Side-chain replacements in a minibinder against an ester cyclase

This site on an ester cyclase from Actinomycetota posed a problem of mixed chemistry. It consisted largely of loops, where negatively charged glutamates lay close to methionines and other nonpolar side chains, so a binder had to cover greasy surface without stranding charges away from water. All structures and outcomes here were computed rather than measured, so every effect on binding is a prediction.

Target sequence: MRASQQKHFGGDHMSDIKALTQSVYGEMSQDGDIDTMVDTYFAEDFVEHEEIPGLEETGRDIPRVMFRMMRGAIPDMRAEVDLLIAEGDKVMAYGAFLGTHSGEFMGMPASGQAVRIPFADILQWRDGKIAGHWGVSDMSSMLAGGA

Starting binder, 94 residues: MTAEEEARELVERVRAARSKEELNEIGKAQFALGFRYNRRTGTPLPVGILYDPRLAIMSFDELRAVLLEVAEALLAAVREADAELRRKGRRPPR

Here is the predicted structure of the unmutated complex.
Amino acid sequence: MRASQQKHFGGDHMSDIKALTQSVYGEMSQDGDIDTMVDTYFAEDFVEHEEIPGLEETGRDIPRVMFRMMRGAIPDMRAEVDLLIAEGDKVMAYGAFLGTHSGEFMGMPASGQAVRIPFADILQWRDGKIAGHWGVSDMSSMLAGGA
Amino acid sequence: MTAEEEARELVERVRAARSKEELNEIGKAQFALGFRYNRRTGTPLPVGILYDPRLAIMSFDELRAVLLEVAEALLAAVREADAELRRKGRRPPR
């Protein structure tokens, strides 16, 4: 009698939050409902650790606003996640957003060009939801010739 | 204080700045005004250039020149956007 033939994928806490992290970036890339995605994956008491000057929203309304703004600028946006590193309750995702800068972004006219926006995000997970975020991105490819 | 008054004050703050630290705070204020105005009205203002990472390595004089251009463009854009909202029967929000 065989003792066991397969390990249970996703049974490890770190493996579970890595898979959830991949799912979030997959759903960011879809034309799906942003409110549903935010309500599914983000904790009600979510904390954004990066300063966003002028942002009046709090909690998980922050990612709601930011995802809408990005989708408006890059309607065909998709995420390419190159690396996930988990430690404790955090997953770091390193990758890039790809698409076409076909919408206006913060007063900059659409460039019409293909864009690549490298990012590094750290997602803090709690009870299957994102409780915190740190991150940086390089939005240089959206800057068509400067001012 | 209205968005136009804030934009006008930002022009003066750029002109009066004495350090890159002051200019960086002005840039944050320019971004905040544009972001808040867009959120309240749906009308984007020209602050996206402030995401250019090359600003961080500019000299004081170069950065001041860029932020002065942004401040003047922001003031002009607020005036035009306010006028357009009024033509559509809308007021600056909330």

The binder met the target mainly through its second helix and the following loop. Each mutant was made from, and compared with, the best design so far, called the working design.

The first mutant changed alanine 32 to histidine and proline 53 to leucine. Ala32, in the second helix, rested against target Pro53, while the binder's own Pro53, in the third helix, grazed target Asp138 and Ser140. The predicted consequence was a large loss in complex formation. No reliable binding arrangement emerged, and either larger side chain could have been responsible.

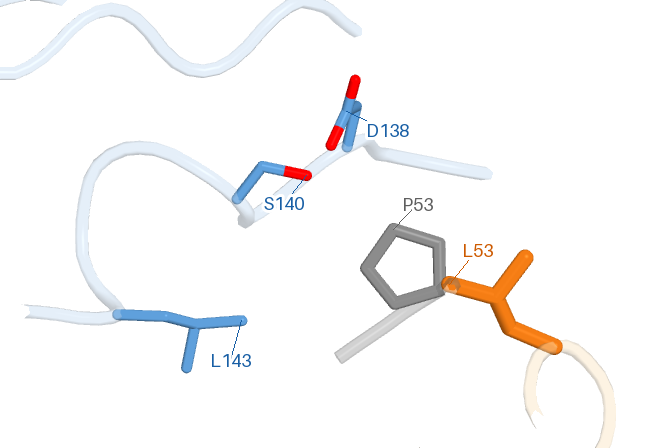
Proline 53 to leucine, overlaid on the earlier pose, with the old side chain gray, the new one orange, and target Asp138, Ser140 and Leu143 blue. Only one of the repeated predictions is pictured each time, with dashes for its possible hydrogen bonds; the description keeps to bonds found in a majority of the models.

Arginine 39 to glutamine altered a second-helix residue that formed a salt bridge with target Glu57 and lay against target Val65. Relative to the working design, it seemed to strongly disfavor the modeled complex. The binder could not be placed with confidence, plausibly because glutamine lacks arginine's charge and reach.

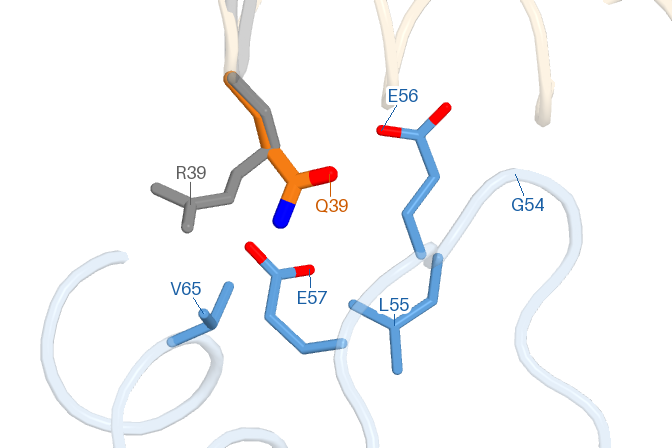
Arginine 39 to glutamine, overlaid on the earlier pose, near target Leu55, Glu56, Glu57 and Val65.

Arginine 39 to glutamine was then paired with isoleucine 49 to alanine, at a loop position that brushed target Met108 and Leu143. When both were introduced, the predicted complex was much weaker. Its geometry was uncertain, and since the glutamine alone had been so damaging, little could be learned about Ile49.

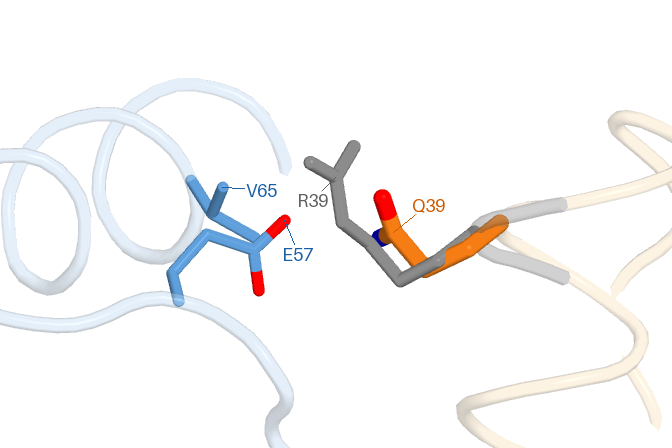
Arginine 39 to glutamine beside target Glu57 and Val65.

Another mutant combined leucine 45 to phenylalanine with proline 53 to serine. Leu45, in the loop, shared a backbone hydrogen bond with target Gly107, and binder Pro53 lightly touched target Asp138 and Ser140. The pair left a weaker predicted binder. Phe45 kept the hydrogen bond, while Ser53 grazed only Ser140. These small contact changes did not clearly explain the loss, although serine may have loosened a backbone that proline had restrained.

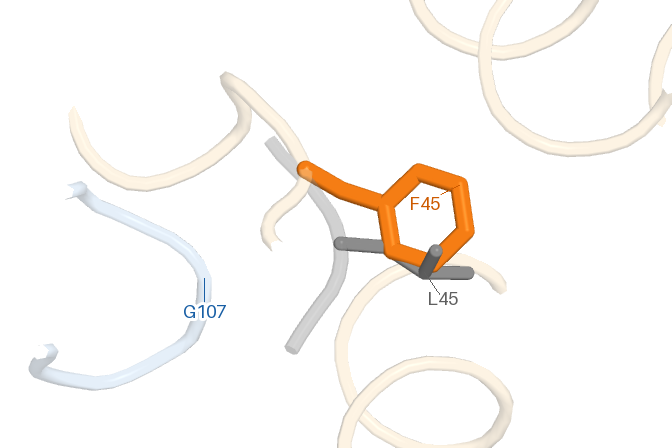
Leucine 45 to phenylalanine beside target Gly107.

Phenylalanine 31 to glutamine came with tyrosine 51 to glutamate. Phe31 reached from the second helix to target Pro53 and Met106, and Tyr51 leaned from the loop onto target Phe105. Once both replacements were made, the binder was expected to grip far more loosely. It found no dependable position, probably because polar groups now faced nonpolar surface, though the two effects could not be separated.

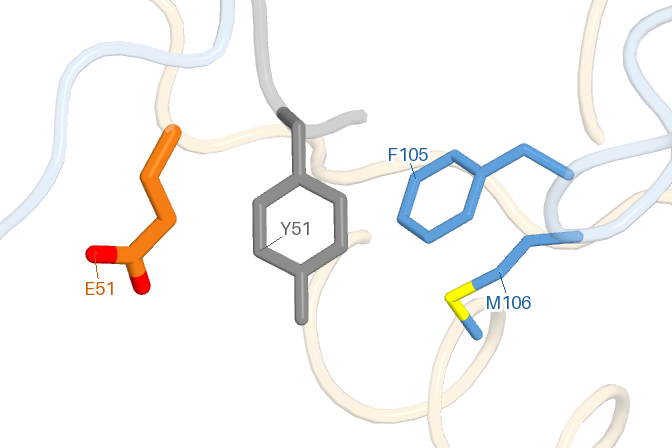
Tyrosine 51 to glutamate, overlaid on the earlier pose, near target Phe105 and Met106.

Alanine 32 to phenylalanine exchanged the methyl group facing target Pro53 for an aromatic side chain. Predicted affinity was greatly diminished, and no convincing complex formed. Together with the earlier histidine mutant, this suggested that the helix approached the target loop too closely to admit a ring.

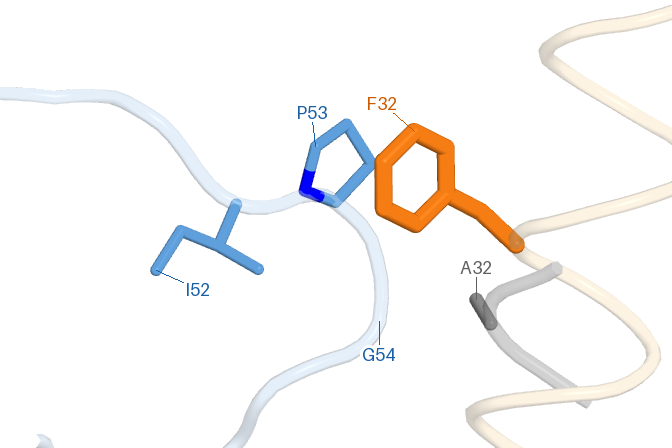
Alanine 32 to phenylalanine beside target Ile52, Pro53 and Gly54.

Arginine 39 to histidine again changed the partner of target Glu57 and Val65. The computed result was a large loss of binding, with no settled placement. Histidine is short and mostly uncharged at neutral pH, so, like glutamine, it probably could not sustain the salt bridge.

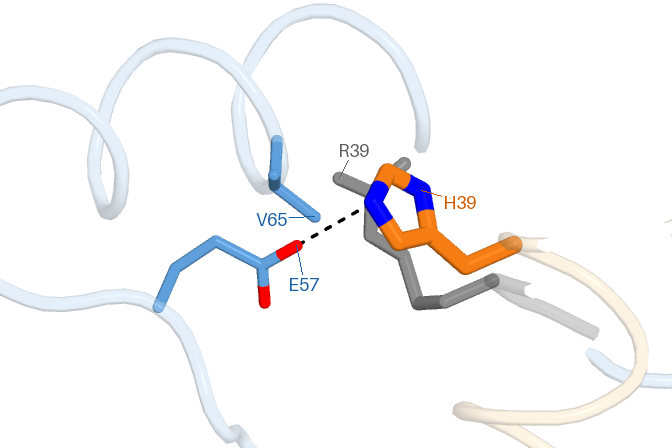
Arginine 39 to histidine beside target Glu57 and Val65.

Asparagine 38 to glutamine, in the second helix, accompanied threonine 43 to valine, in the loop. Neither original residue had a consistent target contact. Compared with the working design, the pair appeared to favor the modeled complex, and both were carried forward. Gln38 just reached target Glu104 and Met106, while Val43 still made no steady contact. The longer glutamine or a change in the loop's preferred shape might have helped, but such faint contacts explained little, and neither replacement was tested alone.

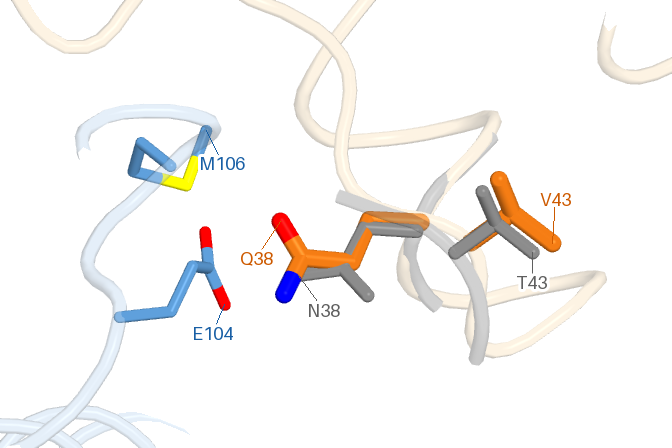
Asparagine 38 to glutamine and threonine 43 to valine, with target Glu104 and Met106.

In the new working design, binder Pro53 sat against target Ser140. When proline 53 to valine was introduced, the predicted complex was far weaker and had no reliable geometry. Every mutant lacking this proline had now fared worse, suggesting that its ring set the backbone shape where the loop entered the third helix.

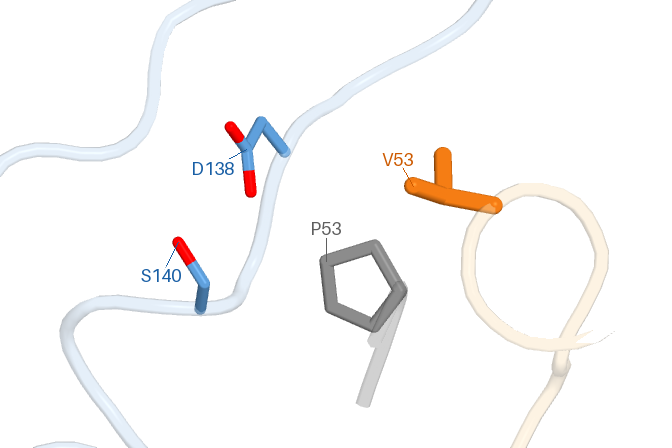
Proline 53 to valine, overlaid on the earlier pose, near target Asp138 and Ser140.

Arginine 40 to valine was combined with glycine 48 to methionine. Arg40, on the second helix, formed a salt bridge with target Glu56, and Gly48, in the loop, made a backbone hydrogen bond with target Met106. These replacements left a much weaker binder in the prediction, with no trustworthy placement. Lost charge pairing, crowding beside the hydrogen bond, or both could have accounted for it.

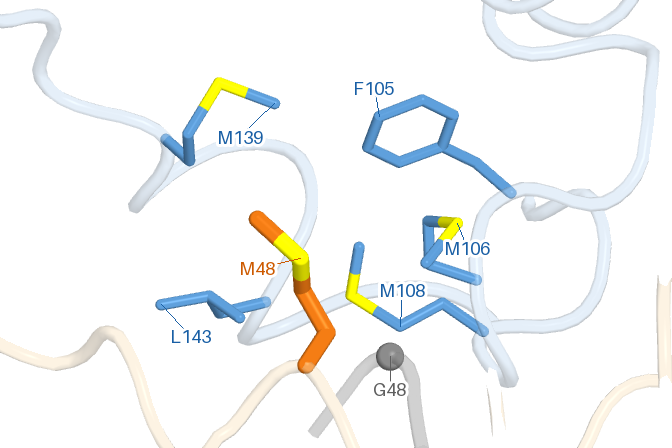
Glycine 48 to methionine among target Phe105, Met106, Met108, Met139 and Leu143.

The next mutant changed phenylalanine 35 to leucine and aspartate 52 to glycine. Phe35 projected from the second helix into a nonpolar patch of target Ile52, Gly54, Leu55, Met66, Met69 and Met106, while loop residue Asp52 contacted target Leu143. With both made, the expected grip was much looser, and the binder's position was unresolved. Leucine may have reached too little of the patch, or glycine may have made the loop too mobile.

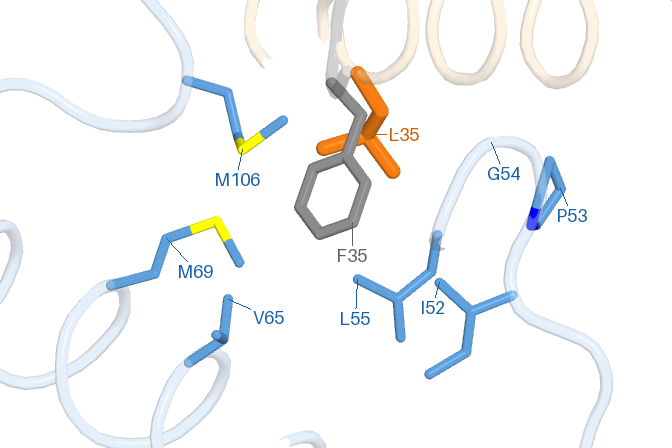
Phenylalanine 35 to leucine near target Ile52, Leu55, Val65, Met69 and Met106.

Phenylalanine 35 to tryptophan, at that same patch, came with leucine 45 to histidine, at the backbone hydrogen bond to target Gly107. Computed affinity fell far below that of the working design. Trp35 retained most of the patch, trading target Gly54 for Val65, but His45 only skimmed Gly107. Binder Tyr51 gained contact with target Met106, whereas binder Arg39 and Val47 lost their packing against target Val65 and Met106, respectively. The bulky indole may have displaced its neighbors, although the missing hydrogen bond was an equally plausible cause.

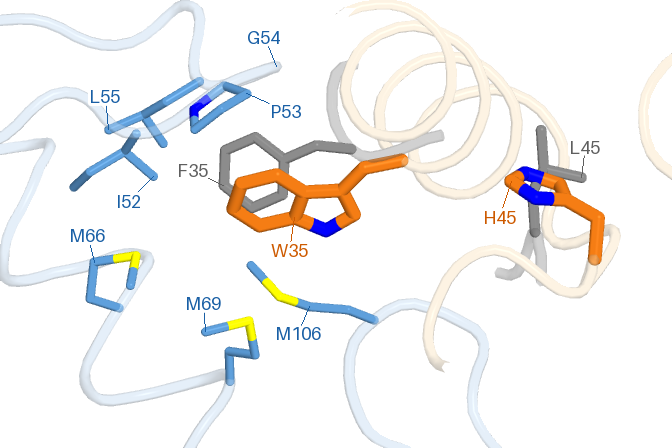
Phenylalanine 35 to tryptophan and leucine 45 to histidine, with target Ile52, Leu55, Met66, Met69 and Met106.

Proline 46 to glutamine altered a loop residue in only glancing contact with target Met106 and Gly107. The predicted effect on complex formation was a large loss, and no well-defined complex remained. So light a contact could hardly explain this; the proline more likely held the neighboring backbone in position for hydrogen bonding.

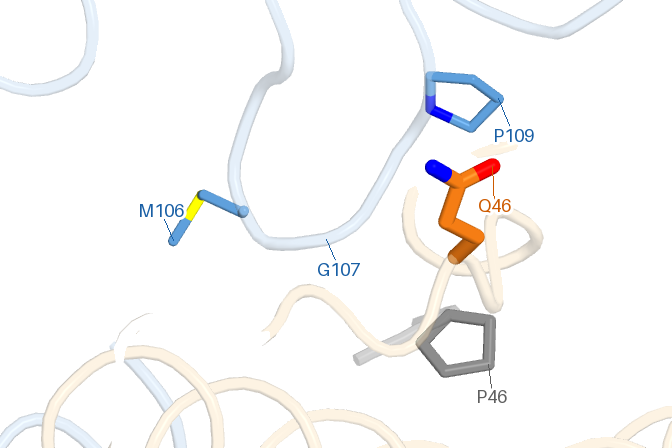
Proline 46 to glutamine beside target Met106, Gly107 and Pro109.

Phenylalanine 35 to methionine changed only the residue in the nonpolar patch around target Leu55 and Met69. Relative to the working design, it was predicted to favor complex formation, and it was kept. Met35 contacted target Gly54, Leu55, Met69 and Met106 but no longer Ile52 or Met66, and binder Arg39 gained contact with target Leu55. A flexible, unbranched side chain may have fitted the patch more comfortably than a ring or a branched one, even while touching less of it than phenylalanine had.

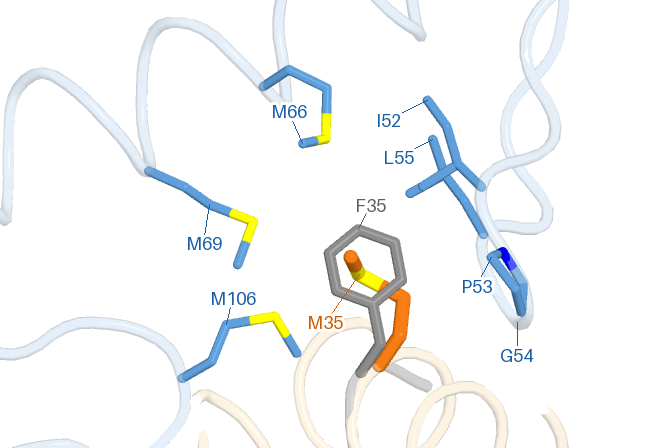
Phenylalanine 35 to methionine near target Gly54, Leu55, Met66, Met69 and Met106.

Gly48 still shared its backbone hydrogen bond with target Met106. When glycine 48 to proline was introduced, the modeled complex was much weaker. Pro48 had no steady contact, and target Met106 also lost its hydrogen bond to binder Val47 and its packing with Val47 and Met35. New contacts from binder Arg36, Ile49 and Leu50 to target Gly54, Met108 and Pro53, respectively, did not compensate. Proline has no backbone amide hydrogen and, like the methionine tried earlier, adds bulk, so it probably prevented the two backbones from pairing.

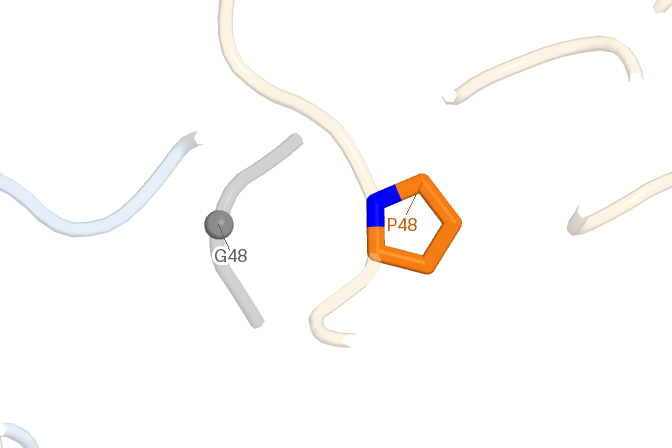
Glycine 48 to proline, with the old binder overlaid on the new pose and no target residue near enough to be drawn.

Tyrosine 51 to leucine changed a loop residue that by then lay against target Phe105 and Met139. The replacement left a stronger predicted binder and entered the working design. Leu51 kept only the Phe105 contact, and binder Val47 stopped packing against target Met106, so the contacts did not explain the gain. A compact nonpolar side chain may simply have suited this spot, a reading consistent with the poor showing of the mutant that put glutamate there.

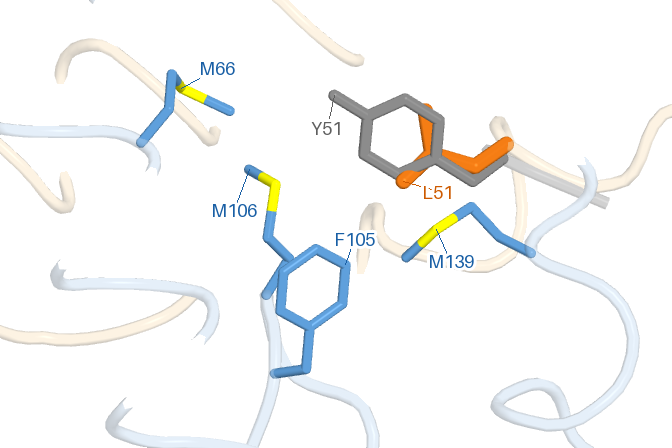
Tyrosine 51 to leucine among target Met66, Phe105, Met106 and Met139.

Arginine 40 to leucine replaced the salt-bridge partner of target Glu56. Predicted affinity was sharply diminished, and the working design stood. Leu40 made no steady contact. Binder Arg39 picked up a salt bridge to Glu56 but left target Leu55 and Val65, while binder Arg36 lost contact with Glu56 and Lys28 gained packing against target Glu51. As the valine mutant had hinted, Glu56 seemed to need its own positive partner, and borrowing Arg39 apparently cost packing elsewhere.

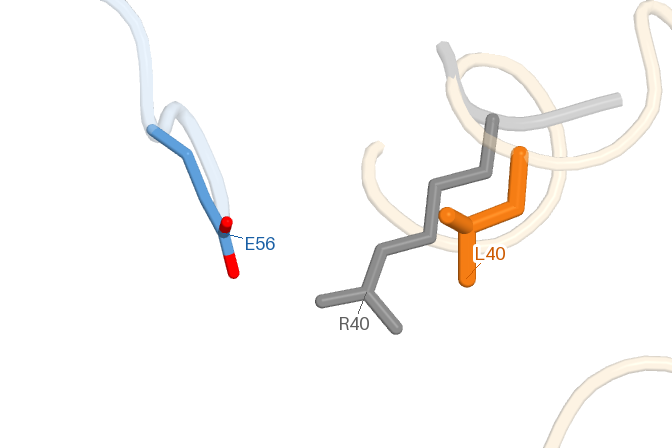
Arginine 40 to leucine beside target Glu56.

The best design overall carried phenylalanine 35 to methionine, asparagine 38 to glutamine, threonine 43 to valine and tyrosine 51 to leucine. It was predicted to bind far better than the starting design, with a confidently modeled interface.

Final sequence: MTAEEEARELVERVRAARSKEELNEIGKAQFALGMRYQRRTGVPLPVGILLDPRLAIMSFDELRAVLLEVAEALLAAVREADAELRRKGRRPPR

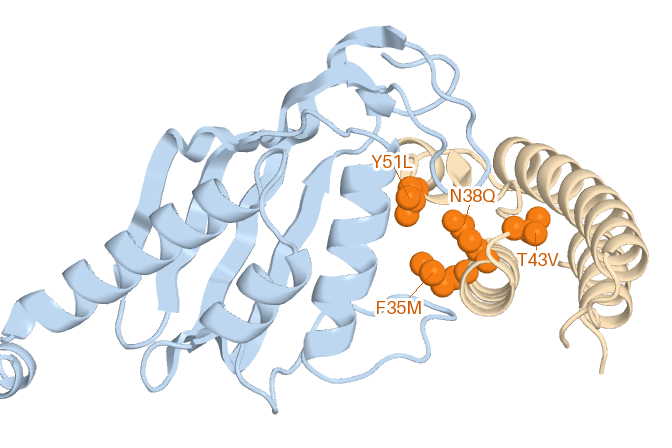
The whole final complex, with the target pale blue, the binder pale orange, and side chains that differ from the start as orange spheres.

The predictions favored a binder helix with a nonpolar center and positive charges at either end of the contact. Phe31 and a small Ala32 covered target Pro53, and a flexible Met35 met target Leu55, Met69 and Met106. Around them, binder Lys28, Arg39 and Arg40 paired with target Glu51, Glu57 and Glu56, respectively, although Lys28 was never varied. Rings at position 32 and shorter, neutral residues at 39 or 40 were disfavored.

In the binder's loop, the predictions favored backbone hydrogen bonds from Val47 and Gly48 to target Met106, a compact nonpolar Leu51 against target Phe105, and Gln38 and Val43 as a pair leading into that stretch. They argued against adding a side chain at Gly48 or replacing binder Pro46 or Pro53, which touched little of the target but probably shaped the backbone that did.